# Sequence variants of a minibinder against a cyanobacterial mobile element protein

The target is a mobile element protein from Cyanophyceae: MLLQSGNFRLKGKKALLNQAEIPVVTVMDVTETPIERPKKKQKDFLGGKRGYHTLKSQLVADQNTEEIICVFCGKGRGHDFSLFKKSLVLFHPLTTSIEDSNYQGIAAYHSNSYTPKKKSKNRKLTELEKEYNKALAKERIIIEHINRKLKTFKILSCKYRNRRRRYSLRFNLLAAIYNCELGIGIAAS

The starting minibinder has 66 residues: QHIHFNINLNMSKEEMIEAYKKLAEALGGRREHTLIGFLSYDFDDEDDRKGLVEILERMQAAVNAQ

Structure prediction before any mutation:
Amino acid sequence: MLLQSGNFRLKGKKALLNQAEIPVVTVMDVTETPIERPKKKQKDFLGGKRGYHTLKSQLVADQNTEEIICVFCGKGRGHDFSLFKKSLVLFHPLTTSIEDSNYQGIAAYHSNSYTPKKKSKNRKLTELEKEYNKALAKERIIIEHINRKLKTFKILSCKYRNRRRRYSLRFNLLAAIYNCELGIGIAAS
Amino acid sequence: QHIHFNINLNMSKEEMIEAYKKLAEALGGRREHTLIGFLSYDFDDEDDRKGLVEILERMQAAVNAQ
């Protein structure tokens, strides 16, 4: 471990706690990949509002560098916050973490965290809360960039038909390639 | 250093693995860690083979852009 080197693989969740290179701001999100209907336990993979069977991939990225730090994959049915808890991701107390509304409750795990304010049946958002939500959405715009670049891998943008239990290894490899491409830019013709 | 494999769907499994190992090493990866991810793909499956070709092509482009 101490002798390992190589920037081709992800740094991993342990890097979030590395005192020497603590990310200042991280963004966390879950993306879904459509899959064929499983023959067994198909309800476990049923995700999204449209009833597609999916696999979920949680990613944590450095907001400043846009680098993917770690990923964790699961079945499509599970809630994003449940996936976060299973991932055992821990943030350094000095790191700001930014999540979407699916991560309500994360403050119990990381107090320096920010999620959108939610209206309730008896309370509309205030103007300050609307401004806060707008600012938070701007901080998360890198997620759209990352997802767009990951979807250029046709294996992620098309319906996935293969062995699902190896998906984590496959997604990790693609994320590592994204990181390498990020560091060198897009080659000119 | 530039690396030039003729990456295509007609590559044998052995040729793909050899290309992957050299490209992964050039990107700073350890052979054991990166190889497990590559071998998780099914070399006999049409969709997986297309994905493997795409992976190798993008890795080669990344190596050659360093």
């Amino acid at each position: 471990m101490l002798l390992q080197s190589g920037n081709f693989r992800l740094k991993g969740k342990k890097a979030l706690l590395n005192q020497a290179e603590i990310p200042v701001v991280t963004v966390m999100d879950v993306t879904e990949t459509p899959i064929e209907r499983p023959k067994k336990k198909q309800k476990d993979f049923l995700g999204g509002k449209r009833g597609y069977h999916t696999l979920k991939s949680q990613l944590v990225a450095d907001q400043n560098t846009e680098e993917i730090i770690c990923v964790f994959c699961g079945k499509g049915r599970g809630h994003d916050f449940s996936l976060f808890k299973k991932s055992l991701v821990l943030f350094h107390p000095l790191t700001t973490s930014i999540e979407d509304s699916n991560y309500q409750g994360i403050a119990a795990y990381h107090s320096n965290s920010y999620t959108p304010k939610k209206k309730s049946k008896n309370r509309k958002l205030t103007e300050l809360e609307k401004e806060y939500n707008k600012a938070l959405a701007k901080e998360r715009i890198i997620i759209e960039h990352i997802n767009r670049k990951l979807k250029t891998f046709k294996i992620l943008s098309c319906k996935y038909r293969n062995r699902r239990r190896r998906y984590s290894l496959r997604f990790n490899l693609l994320a590592a390639i994204y990181n390498c491409e990020l560091g060198i830019g897009i080659a000119a013709s | 250093q530039h690396i030039h494999f003729n990456i295509n769907l007609n590559m044998s499994k052995e040729e793909m693995i050899e290309a992957y190992k050299k490209l992964a090493e050039a990107l700073g990866g350890r052979r054991e860690h990166t190889l497990i991810g590559f071998l998780s793909y099914d070399f006999d499956d049409e969709d997986d083979r297309k994905g493997l070709v795409e992976i190798l092509e993008r890795m080669q482009a990344a190596v050659n852009a360093q």

The target's site combines an N-terminal loop, bearing Phe8 and Arg9, with a helical surface. There, hydrophobic Leu169, Leu173, Leu174 and Ile177 lie among charged residues, including Arg165, Arg170 and Glu181. The binder meets this site with three helices.

All structures and outcomes here are computed, and none is a measurement. Each variant is compared with the reference, the best design so far, and its mutations carry forward only if it becomes the new reference.

## 1. p.Ala24Leu and p.Phe38Tyr

Predicted binding is reduced. In the reference, Ala24 of helix 1 rests against target Phe8, and Phe38 of helix 2 against target Leu173. Leucine may crowd the first contact, and tyrosine may bury a hydroxyl at the second. The variant cannot be placed reliably on the target, however, and neither mutation is isolated.

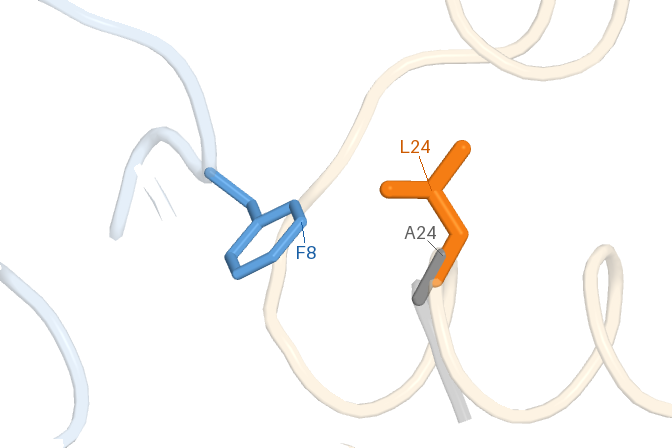
Binder p.Ala24Leu beside target Phe8, with the old side chain gray, the new one orange and the target blue. These views use one predicted model apiece and draw its polar contacts as dashes; some don't hold up in repeat predictions, and the text doesn't count them.

## 2. p.Asp48Arg

The result is a large predicted loss. Asp48, in helix 3, forms a salt bridge with target Arg170 and a hydrogen bond with target Asn162. Reversing its charge probably turns attraction into repulsion, although the variant's placement is too uncertain to assign new contacts.

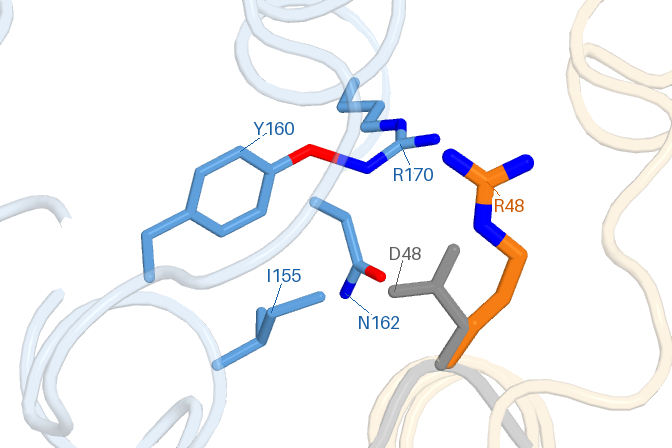
Binder p.Asp48Arg, laid onto the reference pose, with target Ile155, Tyr160, Asn162 and Arg170.

## 3. p.Ile36Glu and p.Ala61Arg

Predicted binding is improved, and both mutations enter the reference. In helix 2, Glu36 keeps isoleucine's contact with target Leu169 and adds a salt bridge to target Arg165. In helix 3, Ala61 only grazes target Ile184, and Arg61 grazes both Ile184 and Ile186. The new charge pair is a plausible cause, but the two contributions cannot be separated.

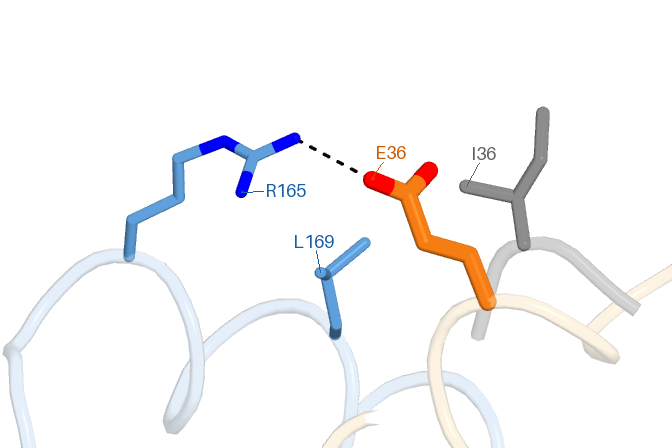
Binder p.Ile36Glu with target Arg165 and Leu169.

## 4. p.Leu27Met

This variant is a poorer predicted binder. Leucine and methionine at this helix 1 position both lie against target Phe8 and Cys180, so the contacts do not explain the difference. The branched, less flexible leucine may simply fit better.

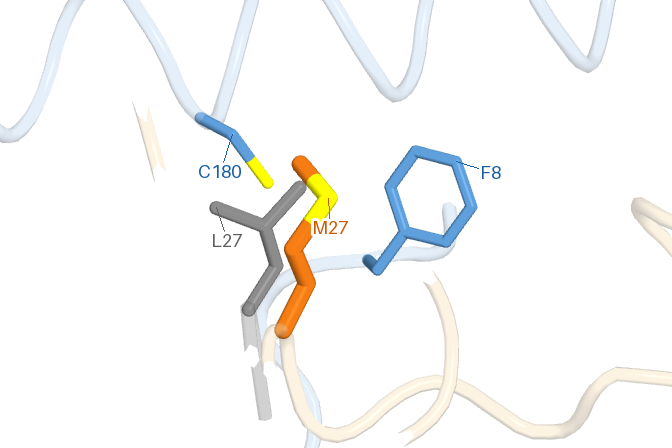
Binder p.Leu27Met with target Phe8 and Cys180.

## 5. p.Arg30Ile

The mutation is predicted to boost binding and is carried forward. Neither side chain at this loop position makes a lasting target contact. Elsewhere, binder Ile55 gains contact with target Leu173, and binder Arg31 replaces His33 against target Arg9, bringing two positive charges close. The benefit may be indirect, perhaps through the loop's shape.

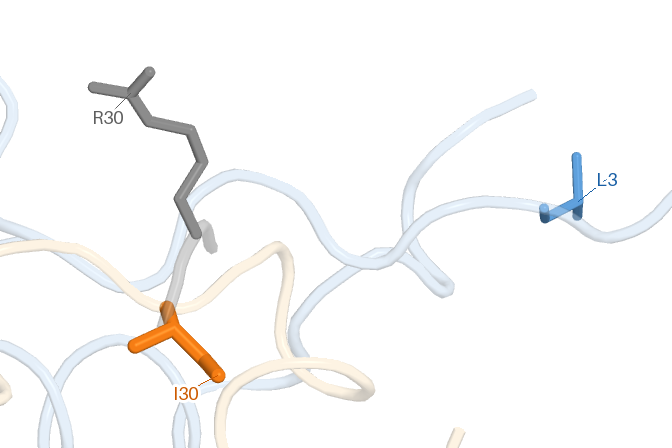
Binder p.Arg30Ile with target Leu3.

## 6. p.Tyr41Arg

By the model, this variant is less likely to bind. Tyr41, in the loop after helix 2, leans on target Arg170. Arginine instead forms a salt bridge with the target's own Glu36 and hydrogen bonds with target Arg161 and Asn162. The binder shifts, gaining some contacts but losing those of Tyr20, Leu27 and Thr34 with target Phe8, Cys180 and Leu173, respectively. The new polar bonds apparently do not repay the disturbed packing.

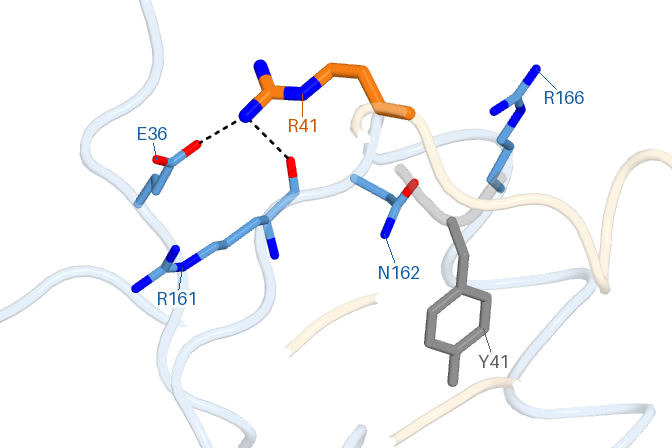
Binder p.Tyr41Arg, with the reference laid onto the new pose, and target Glu36, Arg161, Asn162 and Arg166.

## 7. p.Ala24Tyr

Predicted binding is greatly reduced. Tyrosine still touches target Phe8 from helix 1, as alanine does, but binder Arg31 loses contact with target Arg9. Both variants that enlarge position 24 fare worse, suggesting that there is room for only a small side chain.

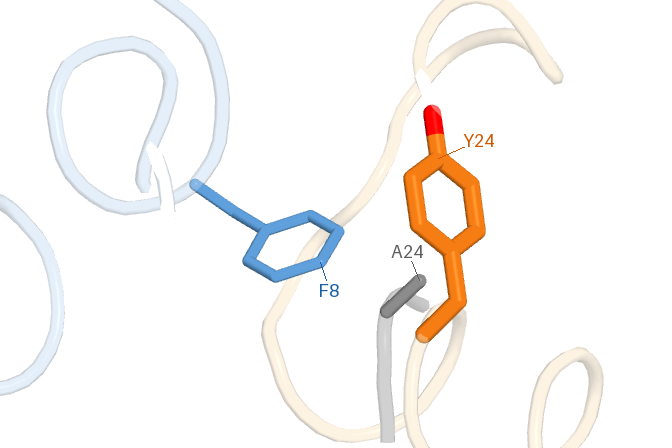
Binder p.Ala24Tyr with target Phe8.

## 8. p.Gly28Leu

This mutation is predicted to diminish binding sharply. Gly28, in the loop after helix 1, skims target Gly6, Asn7 and Phe8. Leucine presses against target Asn7 and Cys180, while binder Tyr20 and Thr34 lose packing contacts and Ser40 loses its backbone hydrogen bond to target Arg170. Glycine probably permits a close approach or a backbone turn that leucine cannot.

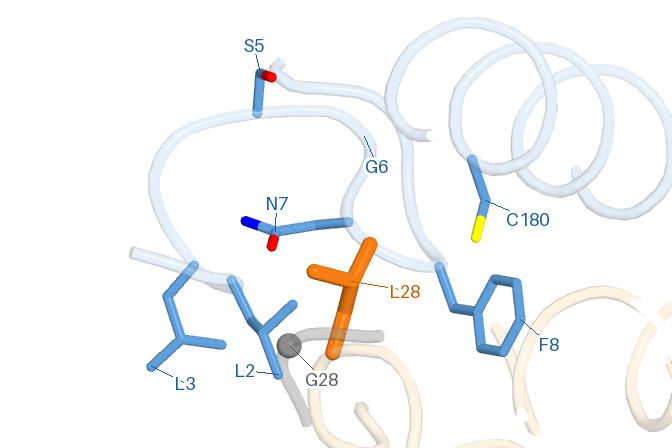
Binder p.Gly28Leu with target residues including Gly6, Asn7, Phe8 and Cys180.

## 9. p.Ala65Lys

Predicted binding is essentially unchanged, so the reference keeps alanine. At the end of helix 3, Ala65 brushes target Ile186, whereas lysine lies against target Ile184. A contact this peripheral seems to add little.

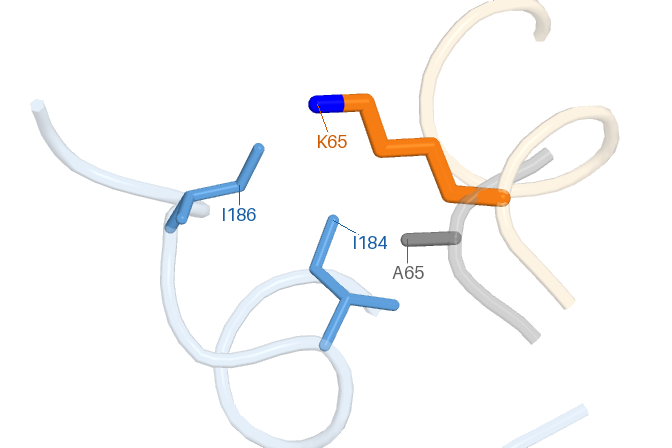
Binder p.Ala65Lys with target Ile184 and Ile186.

## 10. p.His33Glu

The outcome is a predicted gain, and this variant becomes the reference. His33, in helix 2, has only a glancing contact with target Leu169. Glutamate settles against target Arg9 and forms a salt bridge, while binder Arg31 gains contact with target Phe8. The negative charge may also ease repulsion between binder Arg31 and target Arg9.

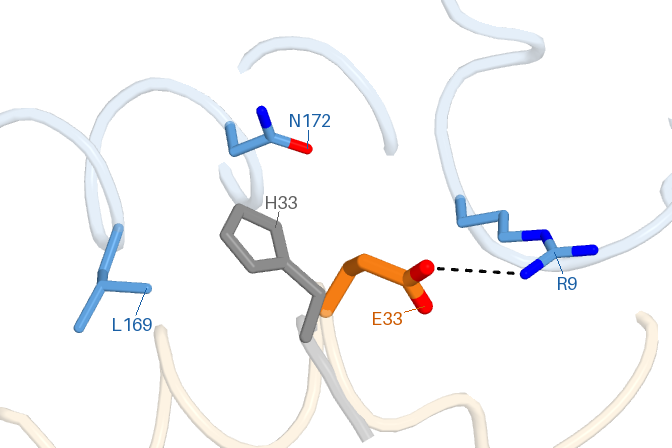
Binder p.His33Glu with target Arg9, Leu169 and Asn172.

## 11. p.Ala62Phe

A predicted loss follows. Ala62, in helix 3, sits against target Cys180, whereas phenylalanine meets target Glu181 and Ile184. Binder Ser40 also gives up a hydrogen bond to target Arg170 and touches target Leu169. The ring may be too large for the space alanine occupies.

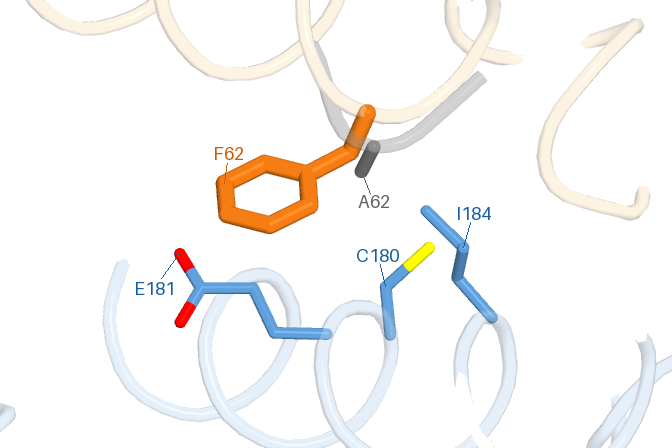
Binder p.Ala62Phe with target Cys180, Glu181 and Ile184.

## 12. p.Arg58Trp

The variant is a much poorer predicted binder. From helix 3, Arg58 hydrogen-bonds to target Thr152, lies along Phe153 and forms a salt bridge with Glu181. Tryptophan contacts target Phe8, Ile177 and Cys180 and hydrogen-bonds to Glu181, but has no charge to offer. The salt bridge from binder Glu33 to target Arg9 also disappears. Added hydrophobic contact seems a poor substitute for this polar network.

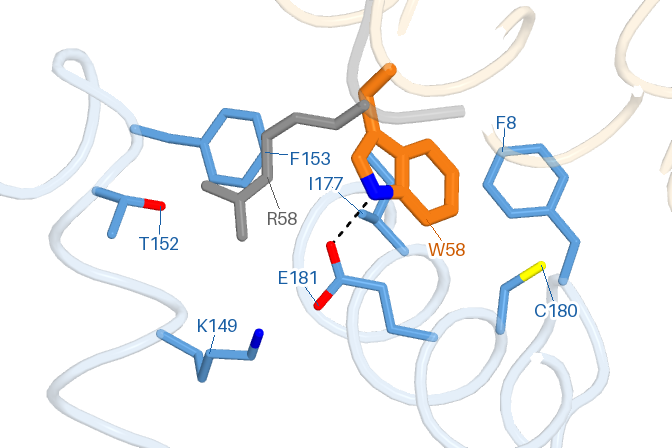
Binder p.Arg58Trp with target residues including Phe8, Thr152, Phe153, Ile177 and Glu181.

## 13. p.Arg31Pro

Predicted binding stays about the same, and the reference retains arginine. Both residues at this loop position contact target Phe8 and Arg9. Proline removes the positive charge near Arg9 without evident benefit, so either that repulsion is mild or proline has an offsetting cost.

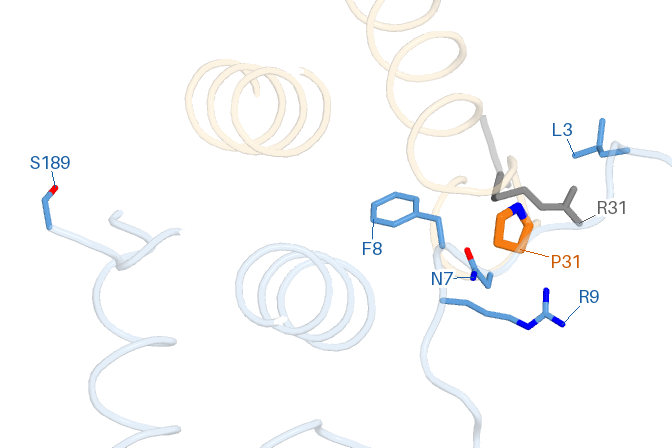
Binder p.Arg31Pro with target residues including Asn7, Phe8 and Arg9.

## 14. p.Leu27Val and p.Phe38Gln

The model rates this variant far less likely to bind. The shorter Val27 keeps target Phe8 but exchanges Cys180 for Gly6, and Gln38 puts a polar amide where a ring met target Leu173. The binder shifts, and its Glu33 loses the salt bridge to target Arg9. Either mutation could weaken hydrophobic packing.

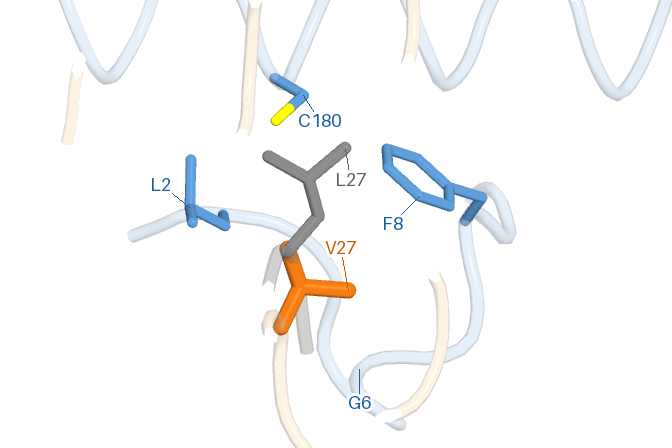
Binder p.Leu27Val with target Leu2, Gly6, Phe8 and Cys180.

## 15. p.Phe38Leu

Predicted binding is strongly reduced. Phe38 rests on target Leu173, which leucine hardly reaches. Hydrophobicity alone therefore seems insufficient. The paired variants carrying tyrosine or glutamine here are also consistent with a need for a large, fully nonpolar ring.

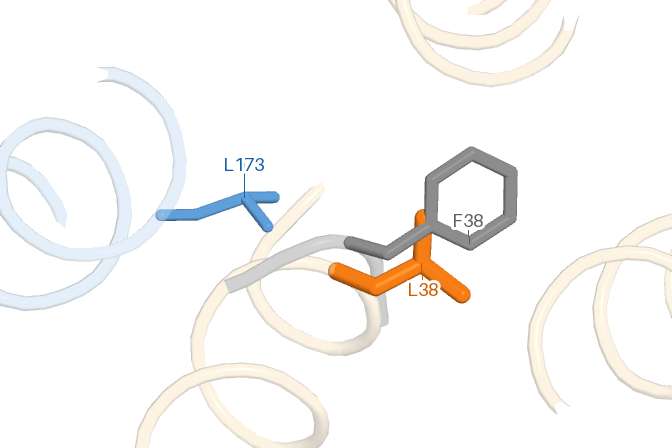
Binder p.Phe38Leu with target Leu173.

## 16. p.Gly37Val and p.Ala62Leu

Together these give a large predicted loss. Gly37, in helix 2, lightly touches target Leu169, Arg170 and Leu173, and valine presses on both leucines. Leu62 keeps alanine's contact with target Cys180 and adds Glu181, Ile184 and Ile186. Meanwhile, binder Leu27 leaves target Cys180, and binder Thr34 loses its hydrogen bond to the backbone of target Phe8. Bulk at either position may prop the surfaces apart.

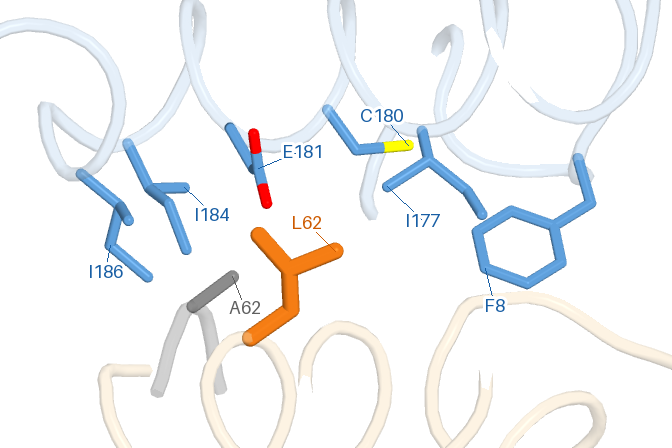
Binder p.Ala62Leu with target residues including Cys180, Glu181, Ile184 and Ile186.

## The best design

Variant 10 is the best overall and a far better predicted binder than the start. It carries p.Arg30Ile, p.His33Glu, p.Ile36Glu and p.Ala61Arg, and its interface is modelled with confidence.

Its sequence is: QHIHFNINLNMSKEEMIEAYKKLAEALGGIREETLEGFLSYDFDDEDDRKGLVEILERMQRAVNAQ

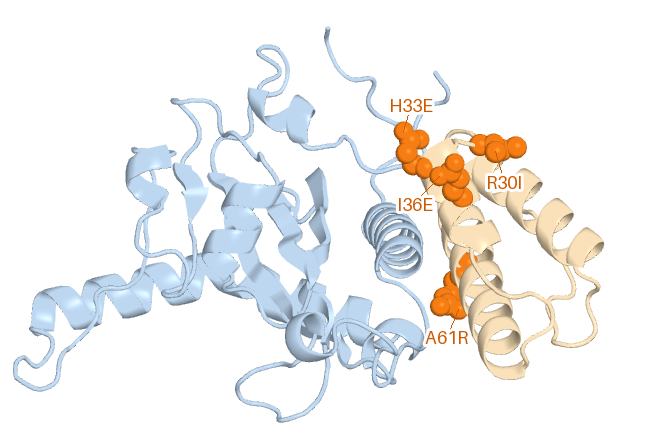
The whole complex, with the target pale blue, the binder pale orange and side chains that differ from the start as orange spheres.

## What this target wants from a binder

The predictions favor a closely fitted hydrophobic center. Binder Tyr20, Ala24, Leu27 and Met59 surround target Phe8, while binder Thr34, Phe38 and Ile55 cover target Leu173. Among the residues tried, leucine is preferred at 27 and phenylalanine at 38.

Around that center, they favor complementary charges: binder Glu33 with target Arg9, Asp48 with target Arg170, and Arg58 with target Glu181. Binder Tyr41 also rests on target Arg170. Glu36 and Arg61 are favored as a pair, although in the best design Glu36 contacts target Leu169 without its earlier salt bridge. Ile30 appears to help indirectly.

The predictions argue against removing the binder's charge pairs, placing arginine at 41, or adding bulk at 24, 28, 62 and possibly 37. Positions 31 and 65 tolerate the mutations tried. A larger side chain can add contacts locally and still lower predicted binding, so each mutation is best judged across the whole interface.